Mutants of a minibinder against a Myroides HAD family hydrolase

The target is a HAD family hydrolase from Myroides.

Target sequence: MRVSFDFDGTLTEAEVAQYAKELTNKGIDVFIVTGRYNELLCAMNGGGSNDDLFLLADKIGITHKHIIFTNRADKSYTIGGSGLIWHLDDDLNALNDINRYSDVKGIWIGEDNWKEQCDKLIKEASI

Starting binder: VMTFAELLRKIERIGEALGRQAEAESAGLGEEARRRIFFQAALDYQEQSEKEFFEWRRAVAAQ

This is the structural model for those sequences.
Amino acid sequence: MRVSFDFDGTLTEAEVAQYAKELTNKGIDVFIVTGRYNELLCAMNGGGSNDDLFLLADKIGITHKHIIFTNRADKSYTIGGSGLIWHLDDDLNALNDINRYSDVKGIWIGEDNWKEQCDKLIKEASI
Amino acid sequence: VMTFAELLRKIERIGEALGRQAEAESAGLGEEARRRIFFQAALDYQEQSEKEFFEWRRAVAAQ
């Protein structure tokens, strides 16, 4: 069972990071899908790093193989065929594209019940 | 030790090879199966690219 989180504005929130850790502890395959540049493109474009992201992934228990950098490309294209049940994000434009052009359910972190939506879909997929 | 430009070309060739393999593997399959194959190819590309970059960076630091 696969689910994903955006990093910036999503996993950077303590409640979201704790939820992702709980899912990992349950044996759910948790992914990070971020529009950030990967390390190669950071080096090409004059700096920046993803040290903050890698440290948080280690703390949560997300394997680095499950970190997907879109390098500013559309997430909807990148996650097509992923087997992800849902993707949690703070970017409504990205979520609209995901819901329109993919089989992944986009969930907005700004909804008060985002965790209930995530849990409901996990329960439904567990049948 | 290869240059950064040579590293970029190597990584591009890896991506091209993985893309050709995904095209061949998905030939004649339905859209859902094709999407799964290309998603796996994208994961393999990121893993191989990351490996190449970190190996190159380590080699540069050892000079």

Every structure and binding effect described here is a computed prediction, and nothing has been measured.

1. Q46W has a strongly negative predicted effect. In the starting design, the initial incumbent, Gln46 on helix 2 hydrogen-bonds to the backbone of target Phe69. The mutant cannot be placed on the target with confidence, perhaps because a bulky indole cannot reproduce the amide's bond.

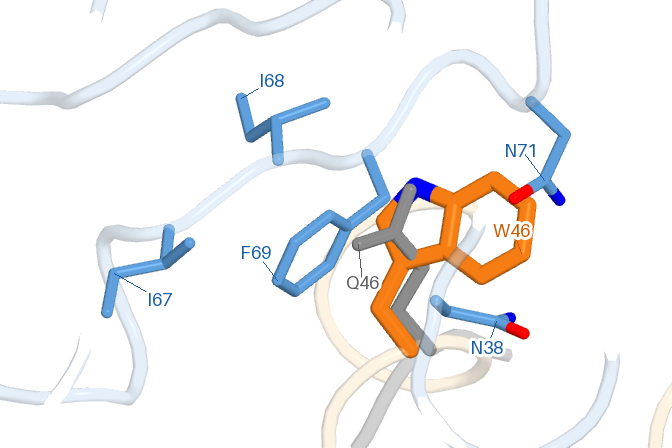
Q46W near target Ile67, Ile68 and Phe69, with the old side chain in gray, the new one in orange and target residues in blue. Only one of the repeated predictions is pictured each time, with dashes for its possible hydrogen bonds; a bond that most other predictions lack is treated as absent in the text.

2. With Q46L, the modelled interface deteriorates sharply. Leucine is close to glutamine in size, but its side chain cannot hydrogen-bond to target Phe69, and no reliable binding mode emerges. This suggests that the polar group matters apart from any question of bulk.

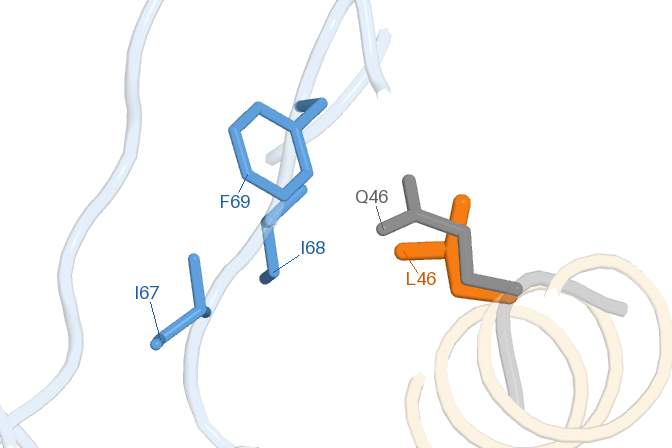
Q46L beside target Ile67, Ile68 and Phe69.

3. F53H is predicted to weaken binding. Binder Phe53, on helix 2, rests against Glu39, Leu40 and Ala43 of a target helix, whereas the mutant's placement is uncertain. The smaller, more polar histidine probably covers this largely nonpolar patch less well.

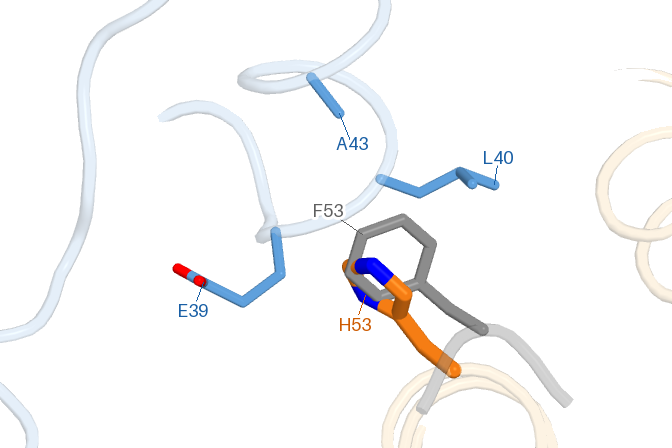
F53H with target Glu39, Leu40 and Ala43.

4. The predicted effect of L7P is negative. Leu7, on binder helix 1, only grazes target Leu40, yet the mutant has no dependable docked structure. Proline lacks a backbone amide hydrogen and may distort the helix that presents binder Phe4, Leu8 and Ile11 to the target.

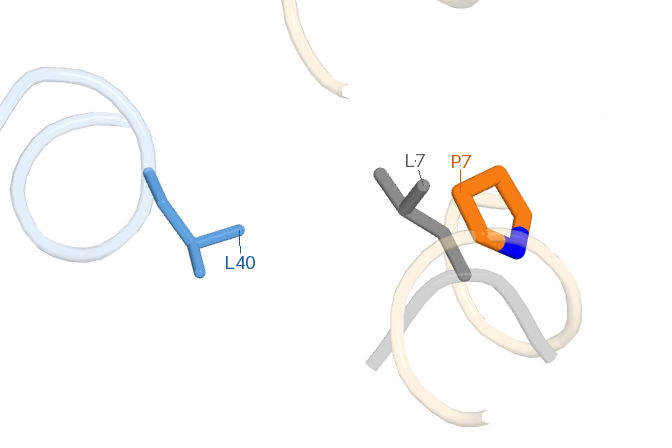
L7P near target Leu40.

5. E47W leaves predicted binding about the same, and the incumbent stays. Glu47, on binder helix 2, lies against target Lys65 and forms a salt bridge with it. Tryptophan gives up the bridge but touches target His64 as well as Lys65, while binder Glu50 gains packing and a backbone hydrogen bond at target Glu39. These changes may offset each other.

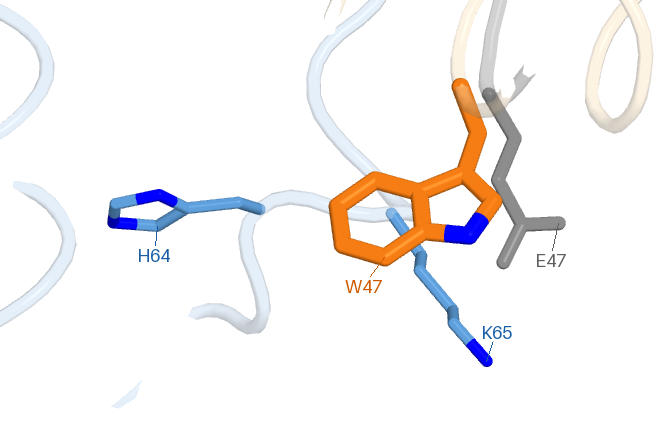
E47W with target His64 and Lys65.

6. Q46M is predicted to weaken binding greatly. The incumbent's hydrogen bond to target Phe69 gives way to an unresolved binding mode. Methionine is unbranched and flexible like glutamine, so reach and flexibility appear insufficient without the amide.

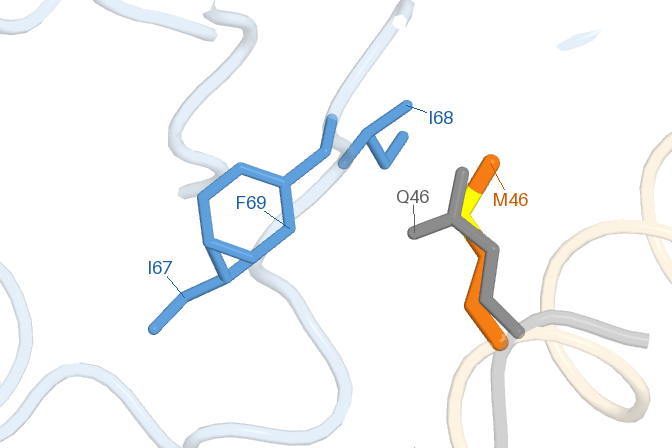
Q46M alongside target Ile67, Ile68 and Phe69.

7. The modelled interface improves with E47D, and this mutant becomes the incumbent. The shorter Asp47 still touches target Lys65 but makes no salt bridge, and binder Lys51 now sits near the like charge of that same lysine. These contacts do not explain the gain.

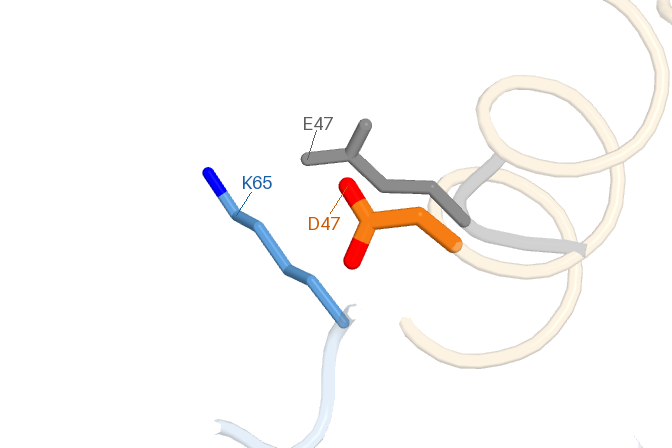
E47D next to target Lys65.

8. Q46L, now made alongside Asp47, again has a strongly negative predicted effect. In this incumbent, Gln46 both leans on target Phe69 and bonds to its backbone. Leucine yields no trustworthy complex, suggesting that a side chain limited to nonpolar contact cannot stand in.

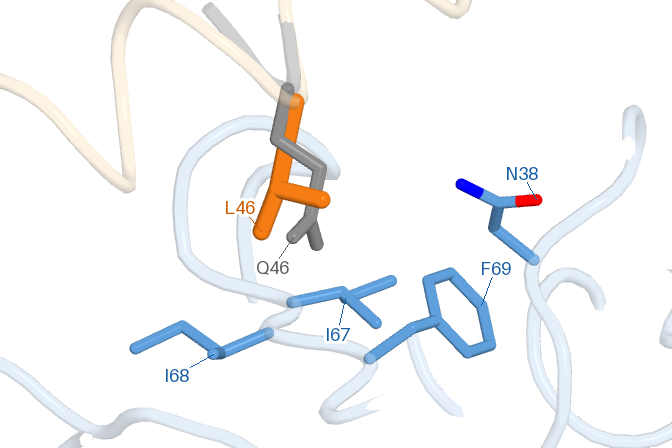
Q46L among target Asn38, Ile67, Ile68 and Phe69.

9. F39H makes the modelled interface deteriorate severely. Phe39, on binder helix 2, sits against target Ile68 in a strand and Gly81 and Ser82 in a loop. With histidine, the binder's position becomes uncertain. As at binder position 53, a hydrophobic ring seems to suit the surface better than a polar one.

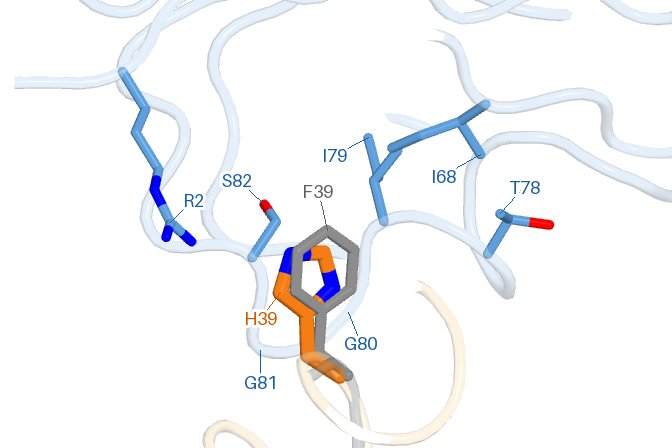
F39H laid onto the earlier design's pose, with target residues including Ile68, Gly81 and Ser82.

10. For Q46F, the prediction is much weaker binding. Glutamine's packing and hydrogen bond at target Phe69 are replaced by no convincing arrangement. Although the target residue is aromatic, a phenyl ring offers its backbone no polar partner, which may account for the loss.

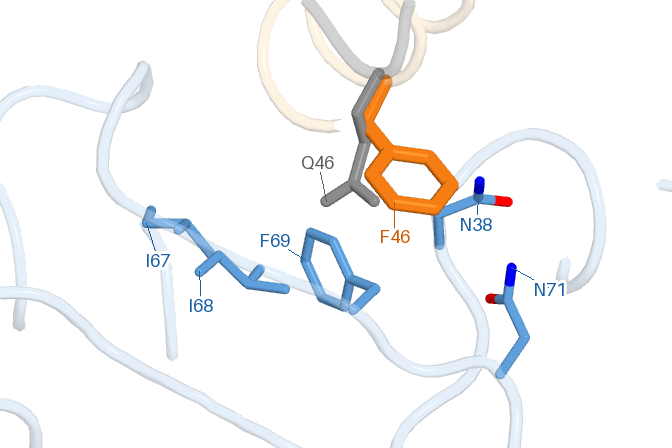
Q46F with target Asn38, Ile67, Ile68, Phe69 and Asn71.

11. A42M is predicted to strengthen binding greatly and is carried forward. Ala42, on binder helix 2, has no consistent contact with the target, whereas methionine reaches target Ile68. The longer nonpolar side chain probably extends the hydrophobic cluster that binder Phe39 and Leu43 form around that residue.

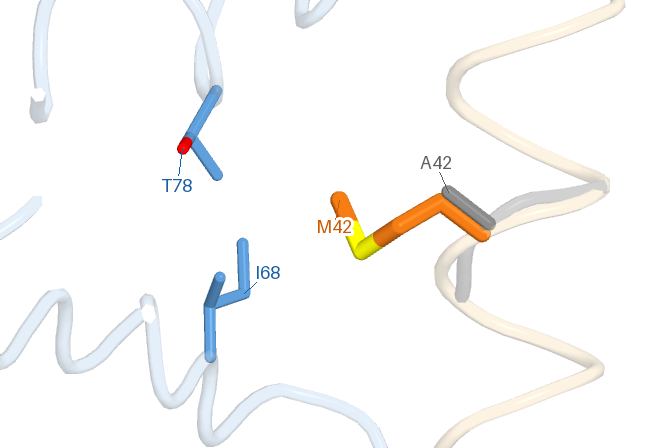
A42M near target Ile68 and Thr78.

12. E50R has a positive predicted effect and joins the incumbent. Glu50, on binder helix 2, touches target Phe54 and hydrogen-bonds to target His64. Arginine keeps the packing and bonds to the backbone of target His64 and Ile67, plausibly because its guanidinium suits exposed carbonyls. Other shifts may contribute. Binder Arg36 gains a bond to the target Gly81 backbone and contact with Ser82, binder Phe39 trades target Gly81 for Phe31, and binder Leu8 leaves target Met44.

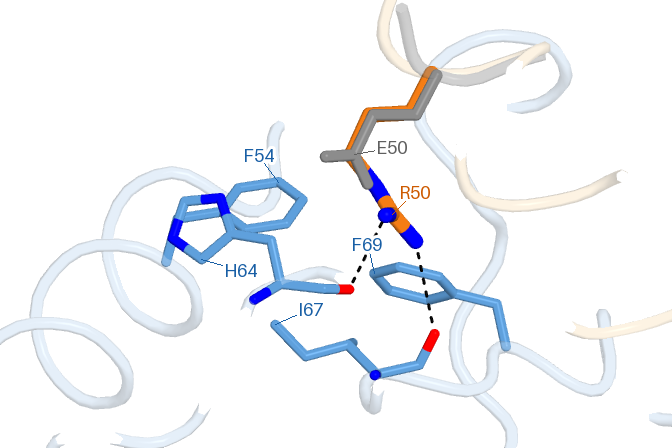
E50R with target Phe54, His64, Ile67 and Phe69.

13. With R50I, the modelled interface deteriorates. Isoleucine meets target Phe69 in place of Phe54 and cannot keep arginine's bonds to the target backbone at His64 and Ile67. The recent shifts at binder Arg36 and Phe39 also reverse. Nonpolar contact apparently does not repay the lost hydrogen bonds, and Arg50 stays.

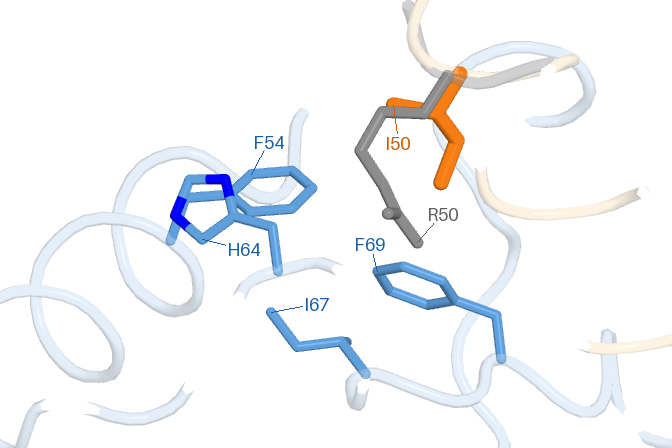
R50I beside target Phe54, His64, Ile67 and Phe69.

14. L7R is predicted to weaken binding substantially. Where leucine brushes target Leu40, arginine finds no lasting partner. Binder Phe4 also loses target Ala43, and binder Phe54 loses target Glu39. Together with the proline mutant, this suggests that Leu7 supports the binder's helices and so positions other residues for contact.

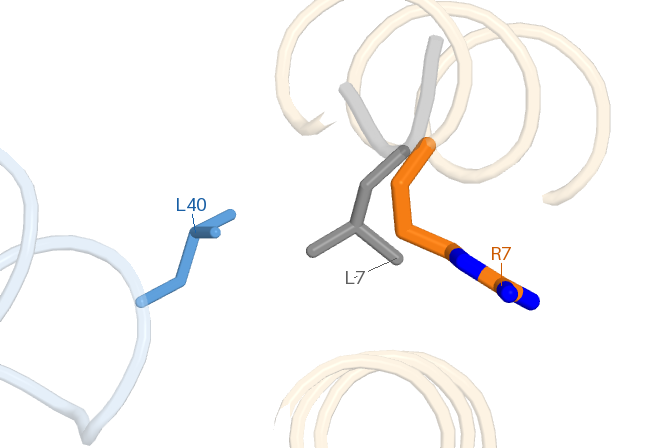
L7R next to target Leu40.

15. The predicted effect of Q46R is strongly negative. Arginine lies along target Lys65 and bonds to the backbone of Lys65 and Ile67, leaving that of Phe69. Binder Arg36 loses its hold on target Gly81 and Ser82, binder Phe39 moves from target Phe31 to Gly81, and binder Leu8 regains target Met44. Hydrogen bonds to other sites seem no substitute for the one glutamine makes.

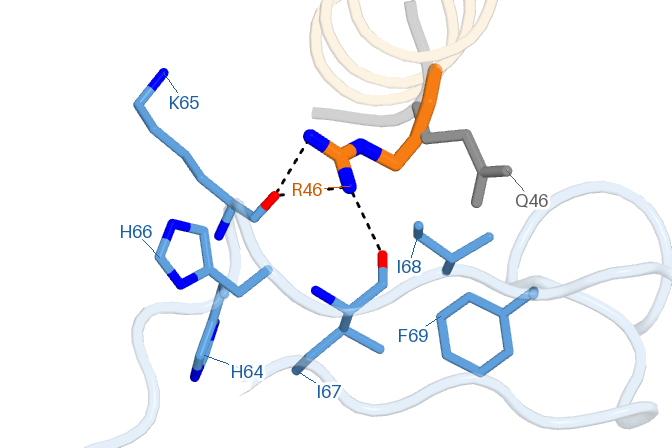
Q46R along the target stretch from His64 to Phe69.

16. F54Y leaves the modelled interface essentially unchanged and is not kept. At this position on binder helix 2, either ring rests against target Glu39. The added hydroxyl picks up no hydrogen bond, which fits the neutral result.

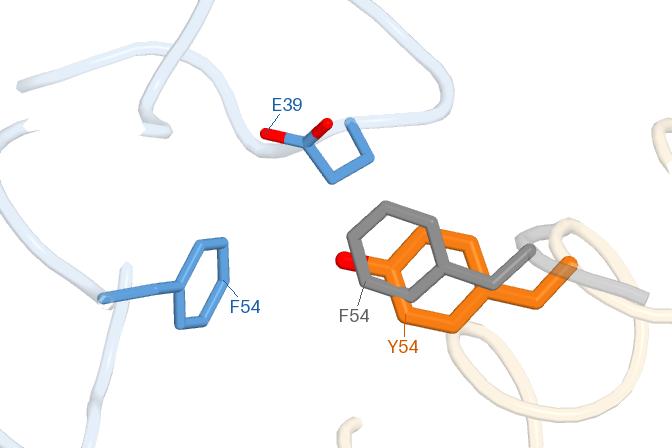
Binder F54Y with target Glu39 and Phe54.

17. Q40E is predicted to strengthen binding, and the mutant takes over as incumbent. Gln40, on binder helix 2, scarcely reaches target Arg2, while the similarly sized glutamate forms a salt bridge with it. Binder Asp44 also gains a bridge to target Lys65, although binder Arg36 loses its bond to the target Gly81 backbone. Better charge pairing is the likely benefit.

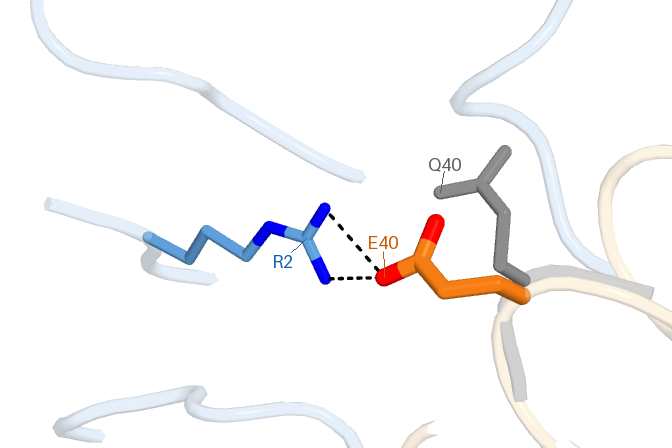
Q40E near target Arg2.

18. Under L43D, the modelled interface deteriorates sharply. Leu43, on binder helix 2, nestles against target Phe31 and Ile68. Aspartate still touches Ile68 and forms a salt bridge with target Lys65, but it loses Phe31, and binder Arg50 loses its bond to the target His64 backbone. Putting a charge on this hydrophobic patch probably costs more than the bridge returns.

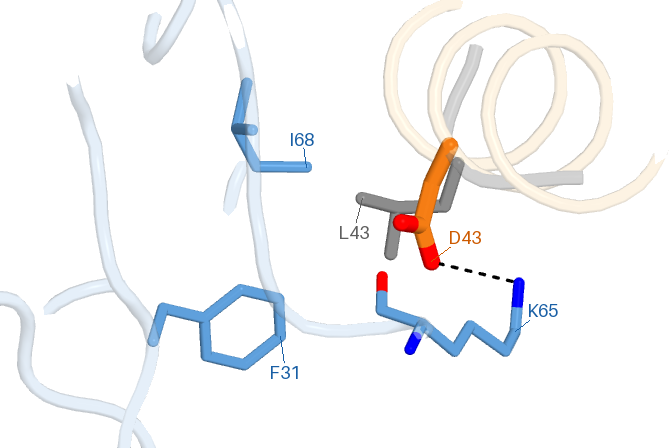
L43D with target Phe31, Lys65 and Ile68.

The best design overall carries Q40E, A42M, E47D and E50R. Its interface is modelled with confidence, and its predicted binding is far better than that of the start.

Final binder: VMTFAELLRKIERIGEALGRQAEAESAGLGEEARRRIFFEAMLDYQDQSRKEFFEWRRAVAAQ

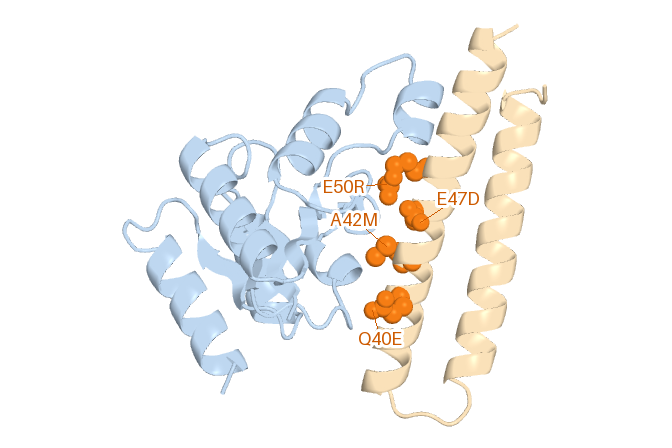
The final complex, with the target in pale blue, the binder in pale orange and the side chains that differ from the start as orange spheres.

The predictions favor a binder that covers the target's strand residues Phe31 and Ile68 with nonpolar side chains, here Phe39, Met42 and Leu43. On the target helix bearing Leu40, Ala43 and Met44, they favor binder Phe53 over histidine. Binder Phe4, Leu8 and Ile11 also cover that helix, though no mutant tests them. Binder position 54 accepts either phenylalanine or tyrosine.

The favored polar contacts are specific: binder Gln46 to the backbone of target Phe69, binder Arg50 to the backbone around target His64, and binder Glu40 to the charge of target Arg2. At binder position 47, aspartate is preferred for reasons that remain unclear, and the salt bridge to target Lys65 comes from binder Asp44.

Within the binder, the predictions argue against aromatic, aliphatic or arginine replacements for Gln46, histidine at 39 or 53, aspartate at 43, and isoleucine in place of Arg50. They also disfavor proline or arginine at position 7, even though its leucine hardly meets the target.